# Nanobody substitutions at the interface with a YgjP-like protein

The target was a YgjP-like metallopeptidase domain-containing protein from the Chryseobacterium group.

Target sequence: MVIKWMEKRWGSCTRNGKITLNTELVKAPKVCIEYVMVHELCHLVIRNHTKDFYDLQAKIFPDWQKWKEKLEKTLA

Starting nanobody, numbered sequentially: EVQLVESGGGLVQTGDSLRLSCAASGSPIAYLNSAWFRQAPGKQRELVARVKSNGRTDYADFAKVRFTISRDTAKQTVYLQMSSLRPEDTAVYYCAVIDFGTPYWGQGTQVTVSS

This is the structural model for those sequences.
């Protein structure tokens, strides 16, 4: 059995605040899309995925890990 | 961005055990999916094992019995314990993580198993 490693970015945020979403998100439930949006908006405050970034994300969207896992299953 | 450095490879004999380590920096691996891949000469890179951020593991069929992926999130390290090594396990082993859908790769560590 061969297990493929998916190499797709879900979104991005520029220094100007332009947020780009992967078109494959159309397959996902609305809550998973909201998770991606919150993640990218957090980059307006904290650029890198440090502990502080995840603490901020969790403060805004406490169940983010549940929706990350759901998104991973949906896009797998 | 995430940086990954593999270590622990080397030359061993058939039947030996070997533990590979992958030191991660830049992001807490507790929130990332982590994996080991390998690439033998003339072959495509293939998944060996994966540990998801929730702690669940998946293994390629050839690895299910003989290899164990684990991690120490406090030390920011991902491990691959390899047992009962065979010559066909000879390959460059790569550590990888997925951070928000983006894969990051180490430079690899060579494992060579002699008969």
């Amino acid at each position: 059995m061969v297990i493929k490693w998916m190499e797709k970015r879900w979104g991005s945020c520029t220094r100007n605040g332009k947020i780009t979403l992967n078109t494959e998100l159309v397959k996902a439930p609305k809550v998973c899309i909201e998770y991606v949006m919150v993640h990218e908006l957090c980059h307006l405050v904290i650029r890198n995925h440090t502990k502080d970034f995840y603490d901020l994300q969790a403060k805004i969207f406490p169940d983010w890990q549940k929706w990350k896992e759901k998104l991973e299953k949906t896009l797998a | 961005e995430v940086q990954l450095v593999e270590s622990g490879g080397g030359l061993v004999q058939t039947g030996d055990s070997l533990r590979l380590s992958c030191a991660a920096s830049g992001s807490p691996i507790a929130y990332l999916n982590s994996a080991w891949f390998r690439q033998a000469p003339g072959k495509q890179r293939e998944l060996v094992a994966r540990v998801k951020s929730n702690g669940r593991t998946d293994y390629a069929d050839f690895a299910k019995v003989r290899f164990t992926i684990s991690r120490d999130t406090a030390k920011q390290t991902v491990y691959l314990q390899m047992s009962s090594l065979r010559p066909e396990d000879t390959a460059v082993y790569y550590c990888a993580v997925i951070d928000f859908g983006t894969p990051y790769w180490g430079q690899g560590t060579q494992v060579t198993v002699s008969s």

All structures were modeled, and the effects on binding are estimates that no experiment has tested.

## The CDR loops and the target surface

The first variant carried P28→Y in CDR1, where proline lay against target T50, K51 and Y54. Predicted affinity was about that of the starting design, which remained the baseline (the best design so far). Tyrosine kept these contacts and added a backbone hydrogen bond with target H49, but binder contacts with target I3 and W5 disappeared, possibly offsetting the gain.

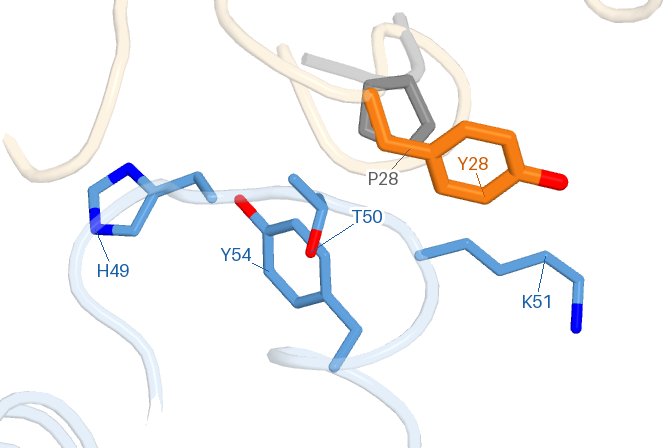
P28→Y beside target H49, T50, K51 and Y54, with the old side chain gray, the new one orange and target residues blue. Only one of the repeated predictions is pictured each time, with dashes for its possible hydrogen bonds; the discussion ignores those that don't recur across predictions.

The next variant combined Y31→R, L32→T, V97→L and F100→V. Y31 had contacted target Y54, W64 and Q65, and F100 target W10, G11, Y35, V36 and H39; the other two were peripheral. The variant was predicted to fall behind the baseline. No reliable pose emerged, perhaps because two aromatic contacts were removed together.

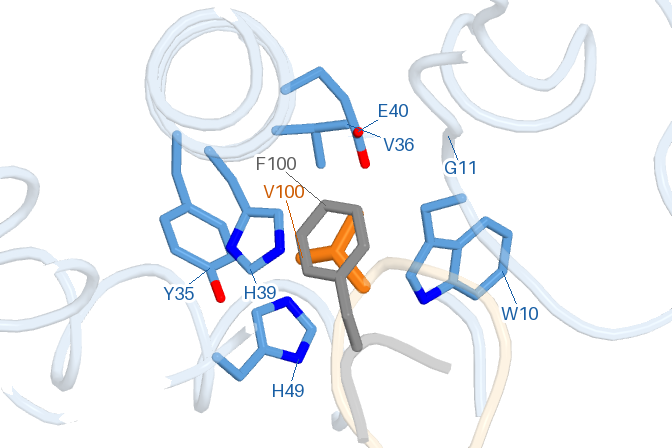
F100→V among target W10, Y35, V36 and H39.

F100→D put a carboxylate into that same largely aromatic pocket. Modeled binding held steady, and the baseline stood. Aspartate hydrogen-bonded to target H39 and contacted H49, though it lay near the like charges of E7 and E40. Polar bonding apparently could compensate for lost ring packing.

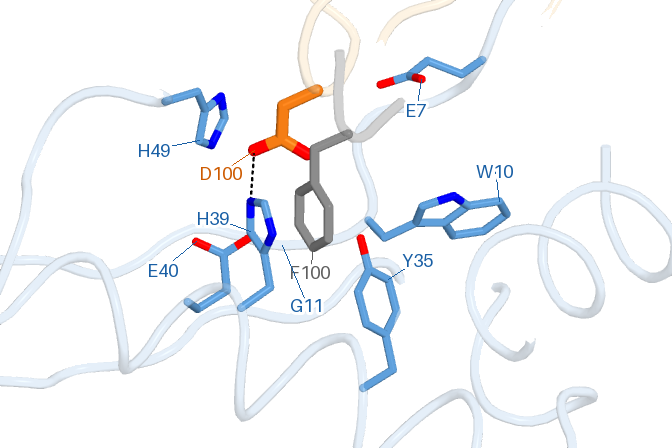
F100→D near target E7, H39, E40 and H49.

L32→F enlarged a residue that only grazed target Y54. Predicted affinity decreased. The model could not place the binder with confidence, and the sparse original contact did not explain why.

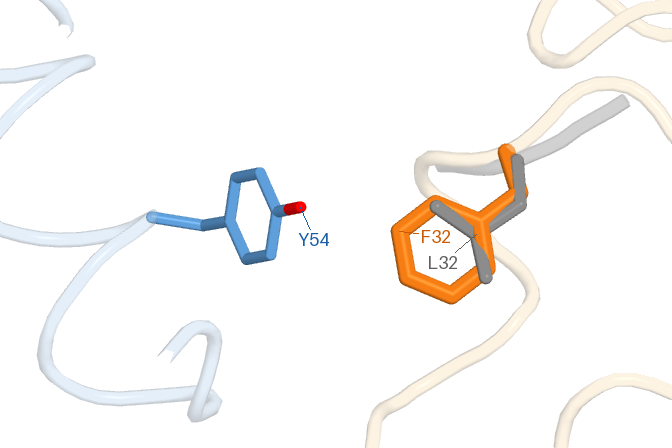
L32→F next to target Y54.

L32→R, S53→G, Y59→A and G101→D were introduced together. S53 had hydrogen-bonded to target K68 and G101 to the backbone of target K8, while L32 and Y59 made marginal contact. The variant was expected to trail the baseline by a wide margin. It had no dependable pose, and no single substitution could be blamed.

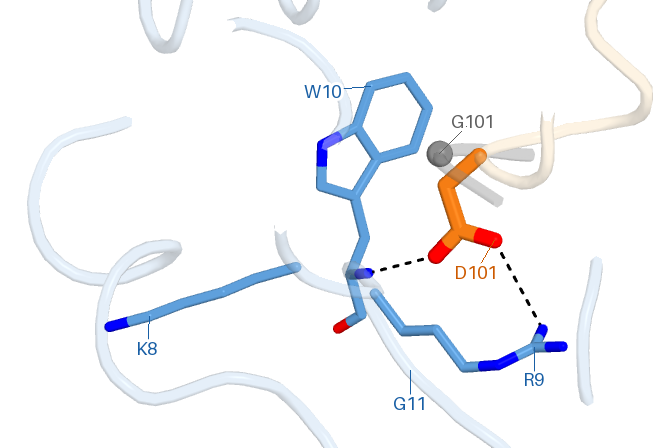
G101→D beside target K8, R9, W10 and G11.

Y31→S, I98→L, G101→D and P103→G altered residues touching the target's Y54/W64/Q65 patch, W5, K8 and E7, respectively. Looser binding was predicted. The pose was again uncertain; losing the tyrosine ring or restricting the backbone at position 101 may have contributed.

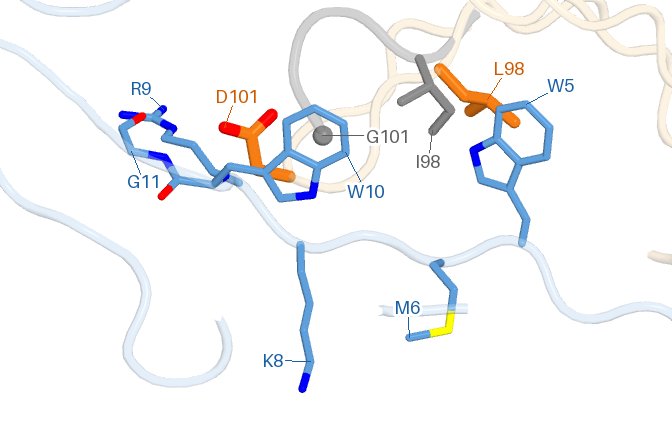
G101→D and I98→L overlaid on the earlier pose, near target W5, K8 and W10.

## The pocket at target W10 and the patch at Y54

G26→N changed a residue at the fringe of target H49, and F100→W changed the pocket-bound phenylalanine. Predicted affinity increased, and this variant became the baseline. N26 remained marginal, whereas W100 extended its packing to target R9, E40 and H49 and hydrogen-bonded to E40 and the G11 backbone. Tryptophan, which combines a broad ring with a hydrogen-bond donor, was the likelier cause, although this pair did not isolate it.

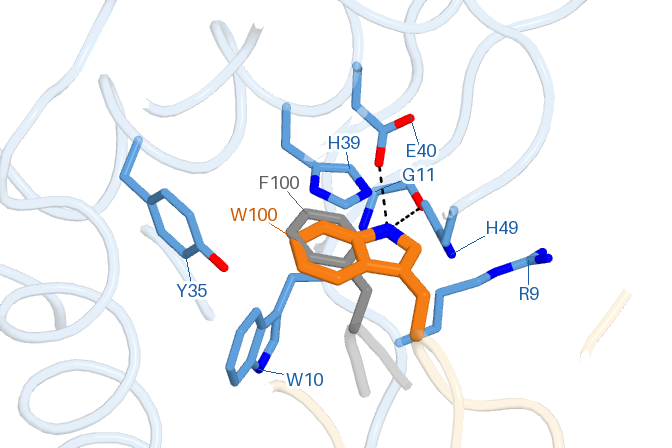
F100→W among target W10, G11, H39, E40 and H49.

The next variant carried S27→A, Y31→D, R50→K and A96→K. S27 had hydrogen-bonded to the target H49 backbone, Y31 had packed on the Y54 patch, R50 had rested on target W5, and A96 had skimmed it. The variant was computed to come out behind the baseline. A27 lost the hydrogen bond, D31 lost target Q65 despite gaining a backbone bond to K68, and neither lysine made lasting contact. The cost may have been shared.

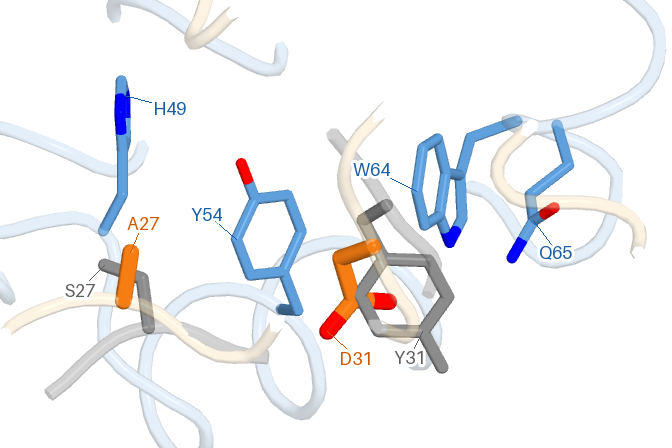
Y31→D and S27→A near target H49, Y54, W64 and Q65.

W100→M replaced the ring that filled the pocket and bonded to target G11 and E40. Much looser binding was predicted, and no trustworthy pose was found. Flexible methionine probably supplied neither the flat surface nor the polar bonds.

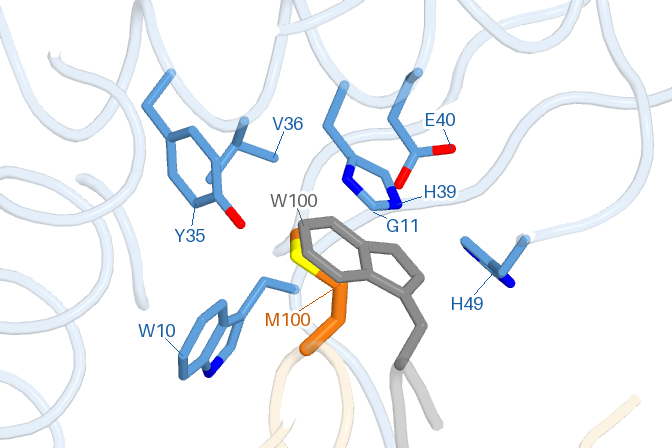
W100→M among target W10, Y35, H39 and E40.

N26→G and P28→Y altered a marginal neighbor of target H49 and the proline on target T50, K51 and Y54. Predicted affinity was maintained, and the baseline was kept. Y28 again formed a backbone bond with H49, but binder S27 lost its own, suggesting an even exchange.

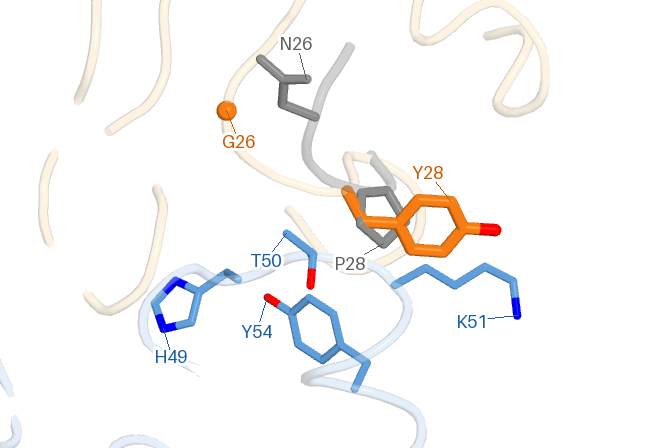
P28→Y and N26→G beside target H49, T50, K51 and Y54.

W100→S put a small polar residue in place of the tryptophan against target W10, Y35 and H39. The variant was expected to finish far behind the baseline. Its pose was unresolved; serine was probably too short to pack the pocket or reach its polar groups.

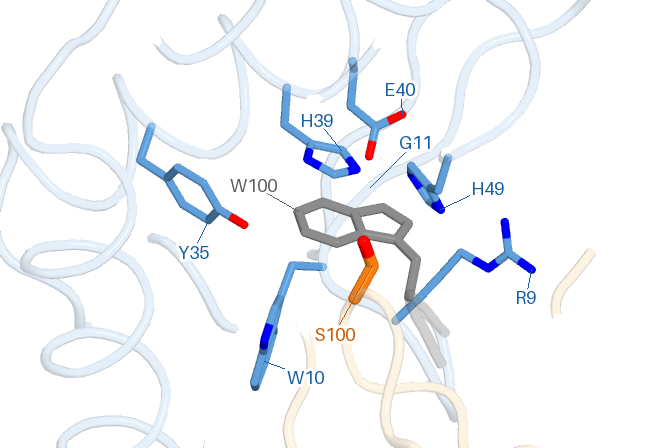
W100→S near target W10, G11, H39 and E40.

## The target helix around K68 and the loops at K8 and H49

P28→Y was then combined with N33→D, S53→W and A96→S. P28 lay on target T50, K51 and Y54, N33 and S53 hydrogen-bonded to target E7 and K68, respectively, and A96 brushed W5. Tighter binding was predicted, and all four substitutions entered the baseline. W53 spread over target Q65, K68, E69 and E72 and hydrogen-bonded to E72, while binder T102 gained a bond to target R9. Y28 made its usual contacts; D33 and S96 made no stable ones. Ring packing on the helix's long side chains plausibly helped, but no substitution was isolated.

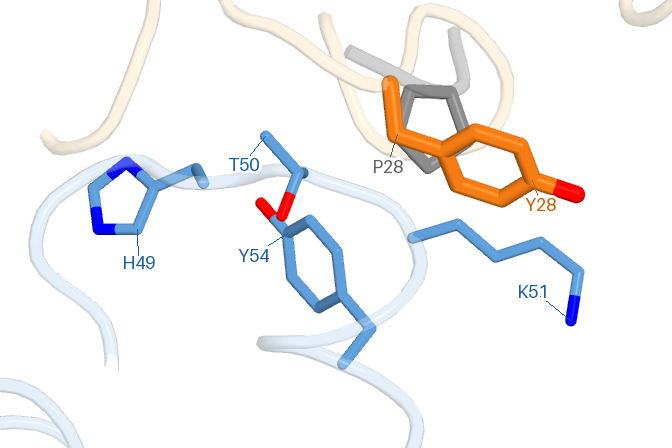
P28→Y against target H49, T50, K51 and Y54.

S27→D, N54→G, D99→L and P103→T came next. D99 had packed against and hydrogen-bonded to target H49, while the others had only light contacts. Predicted affinity decreased sharply, with no reliable pose. Leucine's inability to bond with the histidine was one possible cause.

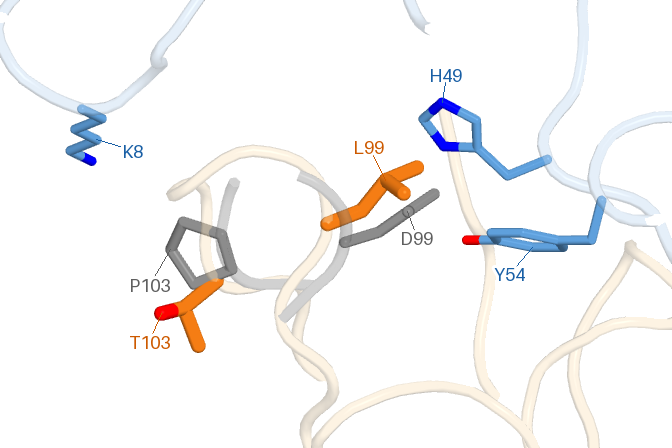
D99→L and P103→T overlaid on the earlier pose, near target K8, H49 and Y54.

G101→K added a long, charged side chain where glycine just reached target K8. The variant was computed to fall far behind the baseline. Lysine contacted target E7 through W10 and formed a salt bridge with E24, but binder W100 lost its G11 bond and H49 contact, and T102 traded its R9 bond for one to the K8 backbone. The new contacts apparently came at the expense of the tryptophan's fit.

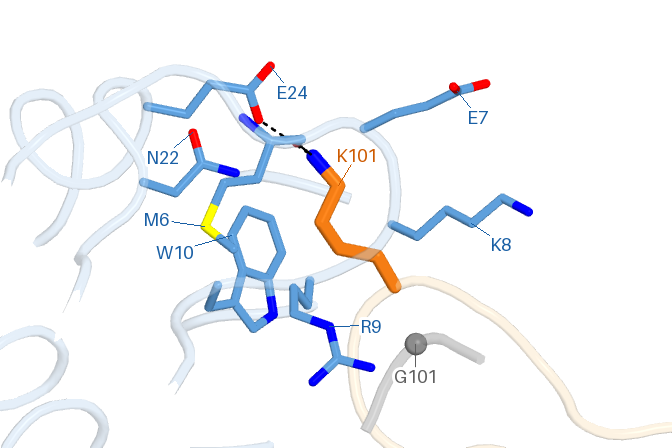
G101→K near target E7, K8, R9, W10 and E24.

S27→N and Y28→K changed a serine at the edge of target H49 and the tyrosine on target T50, K51 and Y54. Far looser binding was predicted, and the binder could not be placed confidently. Losing the ring and bringing a positive charge near K51 may both have mattered.

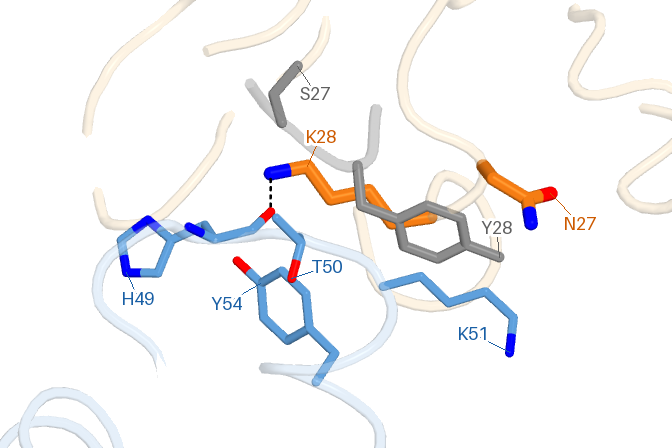
Y28→K and S27→N beside target H49, T50, K51 and Y54.

W100→F restored the original residue in place of the tryptophan bonded to target G11 and E40. Predicted affinity decreased greatly. Phenylalanine still packed in the pocket but made neither hydrogen bond, and binder W53 lost its bond to target E72. This single substitution indicated that an aromatic ring alone could not replace tryptophan.

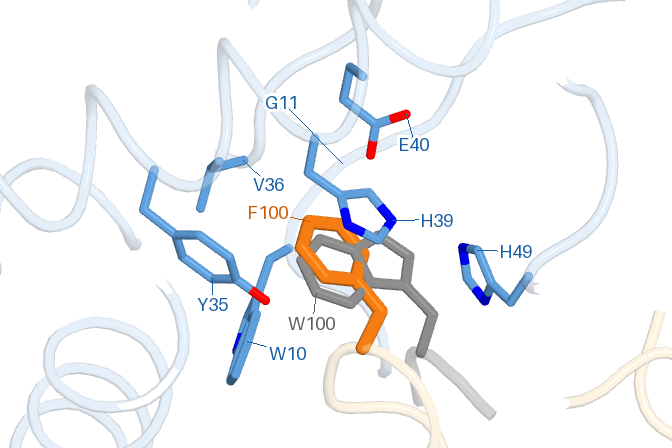
W100→F among target W10, Y35, V36, H39 and E40.

Y28→A and W53→M removed the rings on the target's T50/K51/Y54 patch and K68 helix. The variant was expected to come out behind the baseline. A28 lost target K51 and the H49 bond, while M53 shifted toward target W64 and lost E69 and E72. Either loss could have been responsible.

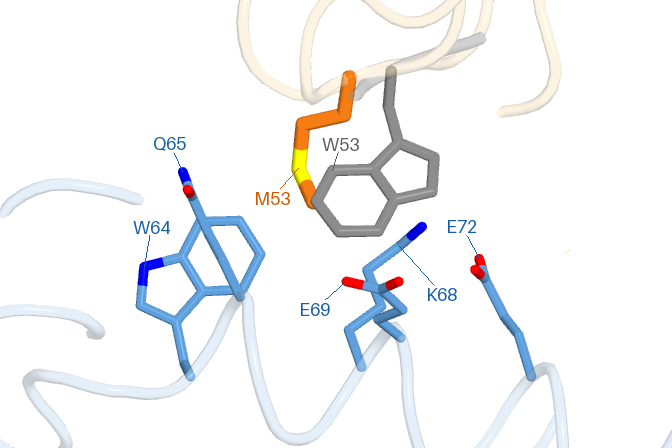
W53→M along target W64, Q65, K68, E69 and E72.

N26→G alone removed a side chain that only grazed target N48 and H49. Tighter binding was predicted, and the substitution was retained. G26 remained peripheral, but binder S27 now packed against H49. Glycine may have let the loop settle, although the contacts explained little and the same reversion had shown no gain when paired with P28→Y.

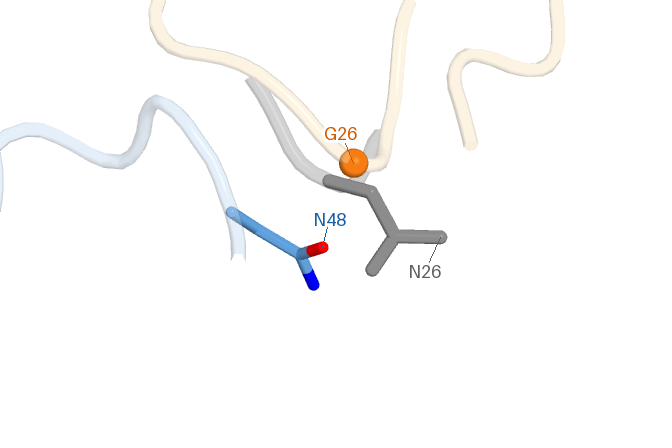
N26→G near target N48.

## The assembled interface

This last variant was the best overall. It carried P28→Y, N33→D, S53→W, A96→S and F100→W, had a confidently modeled interface, and was predicted to bind far better than the starting design.

Final sequence: EVQLVESGGGLVQTGDSLRLSCAASGSYIAYLDSAWFRQAPGKQRELVARVKWNGRTDYADFAKVRFTISRDTAKQTVYLQMSSLRPEDTAVYYCSVIDWGTPYWGQGTQVTVSS

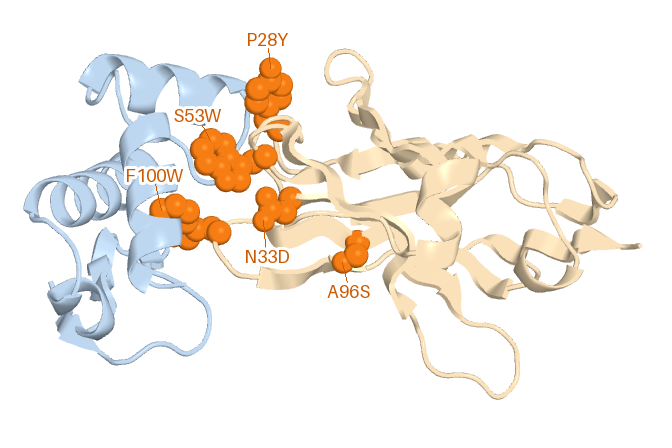
The final complex, with the target pale blue, the binder pale orange and side chains that differ from the start as orange spheres.

The predictions most clearly favored tryptophan at binder position 100, packing among target W10, Y35 and H39 and hydrogen-bonding to G11 and E40. With less direct evidence, they favored W53 across the target's Q65–E72 helix face, Y28 on T50, K51 and Y54, and Y31 on Y54 and W64. The polar binder residues D99 and T102 supplied hydrogen bonds to target H49 and R9, and glycine was preferred at 26 and 101.

The models argued against replacing W100 with phenylalanine, methionine or serine, putting phenylalanine at 32, or putting lysine at 101, even for a salt bridge. Variants that removed the rings at 28, 31 or 53 also fared worse, though always alongside other substitutions.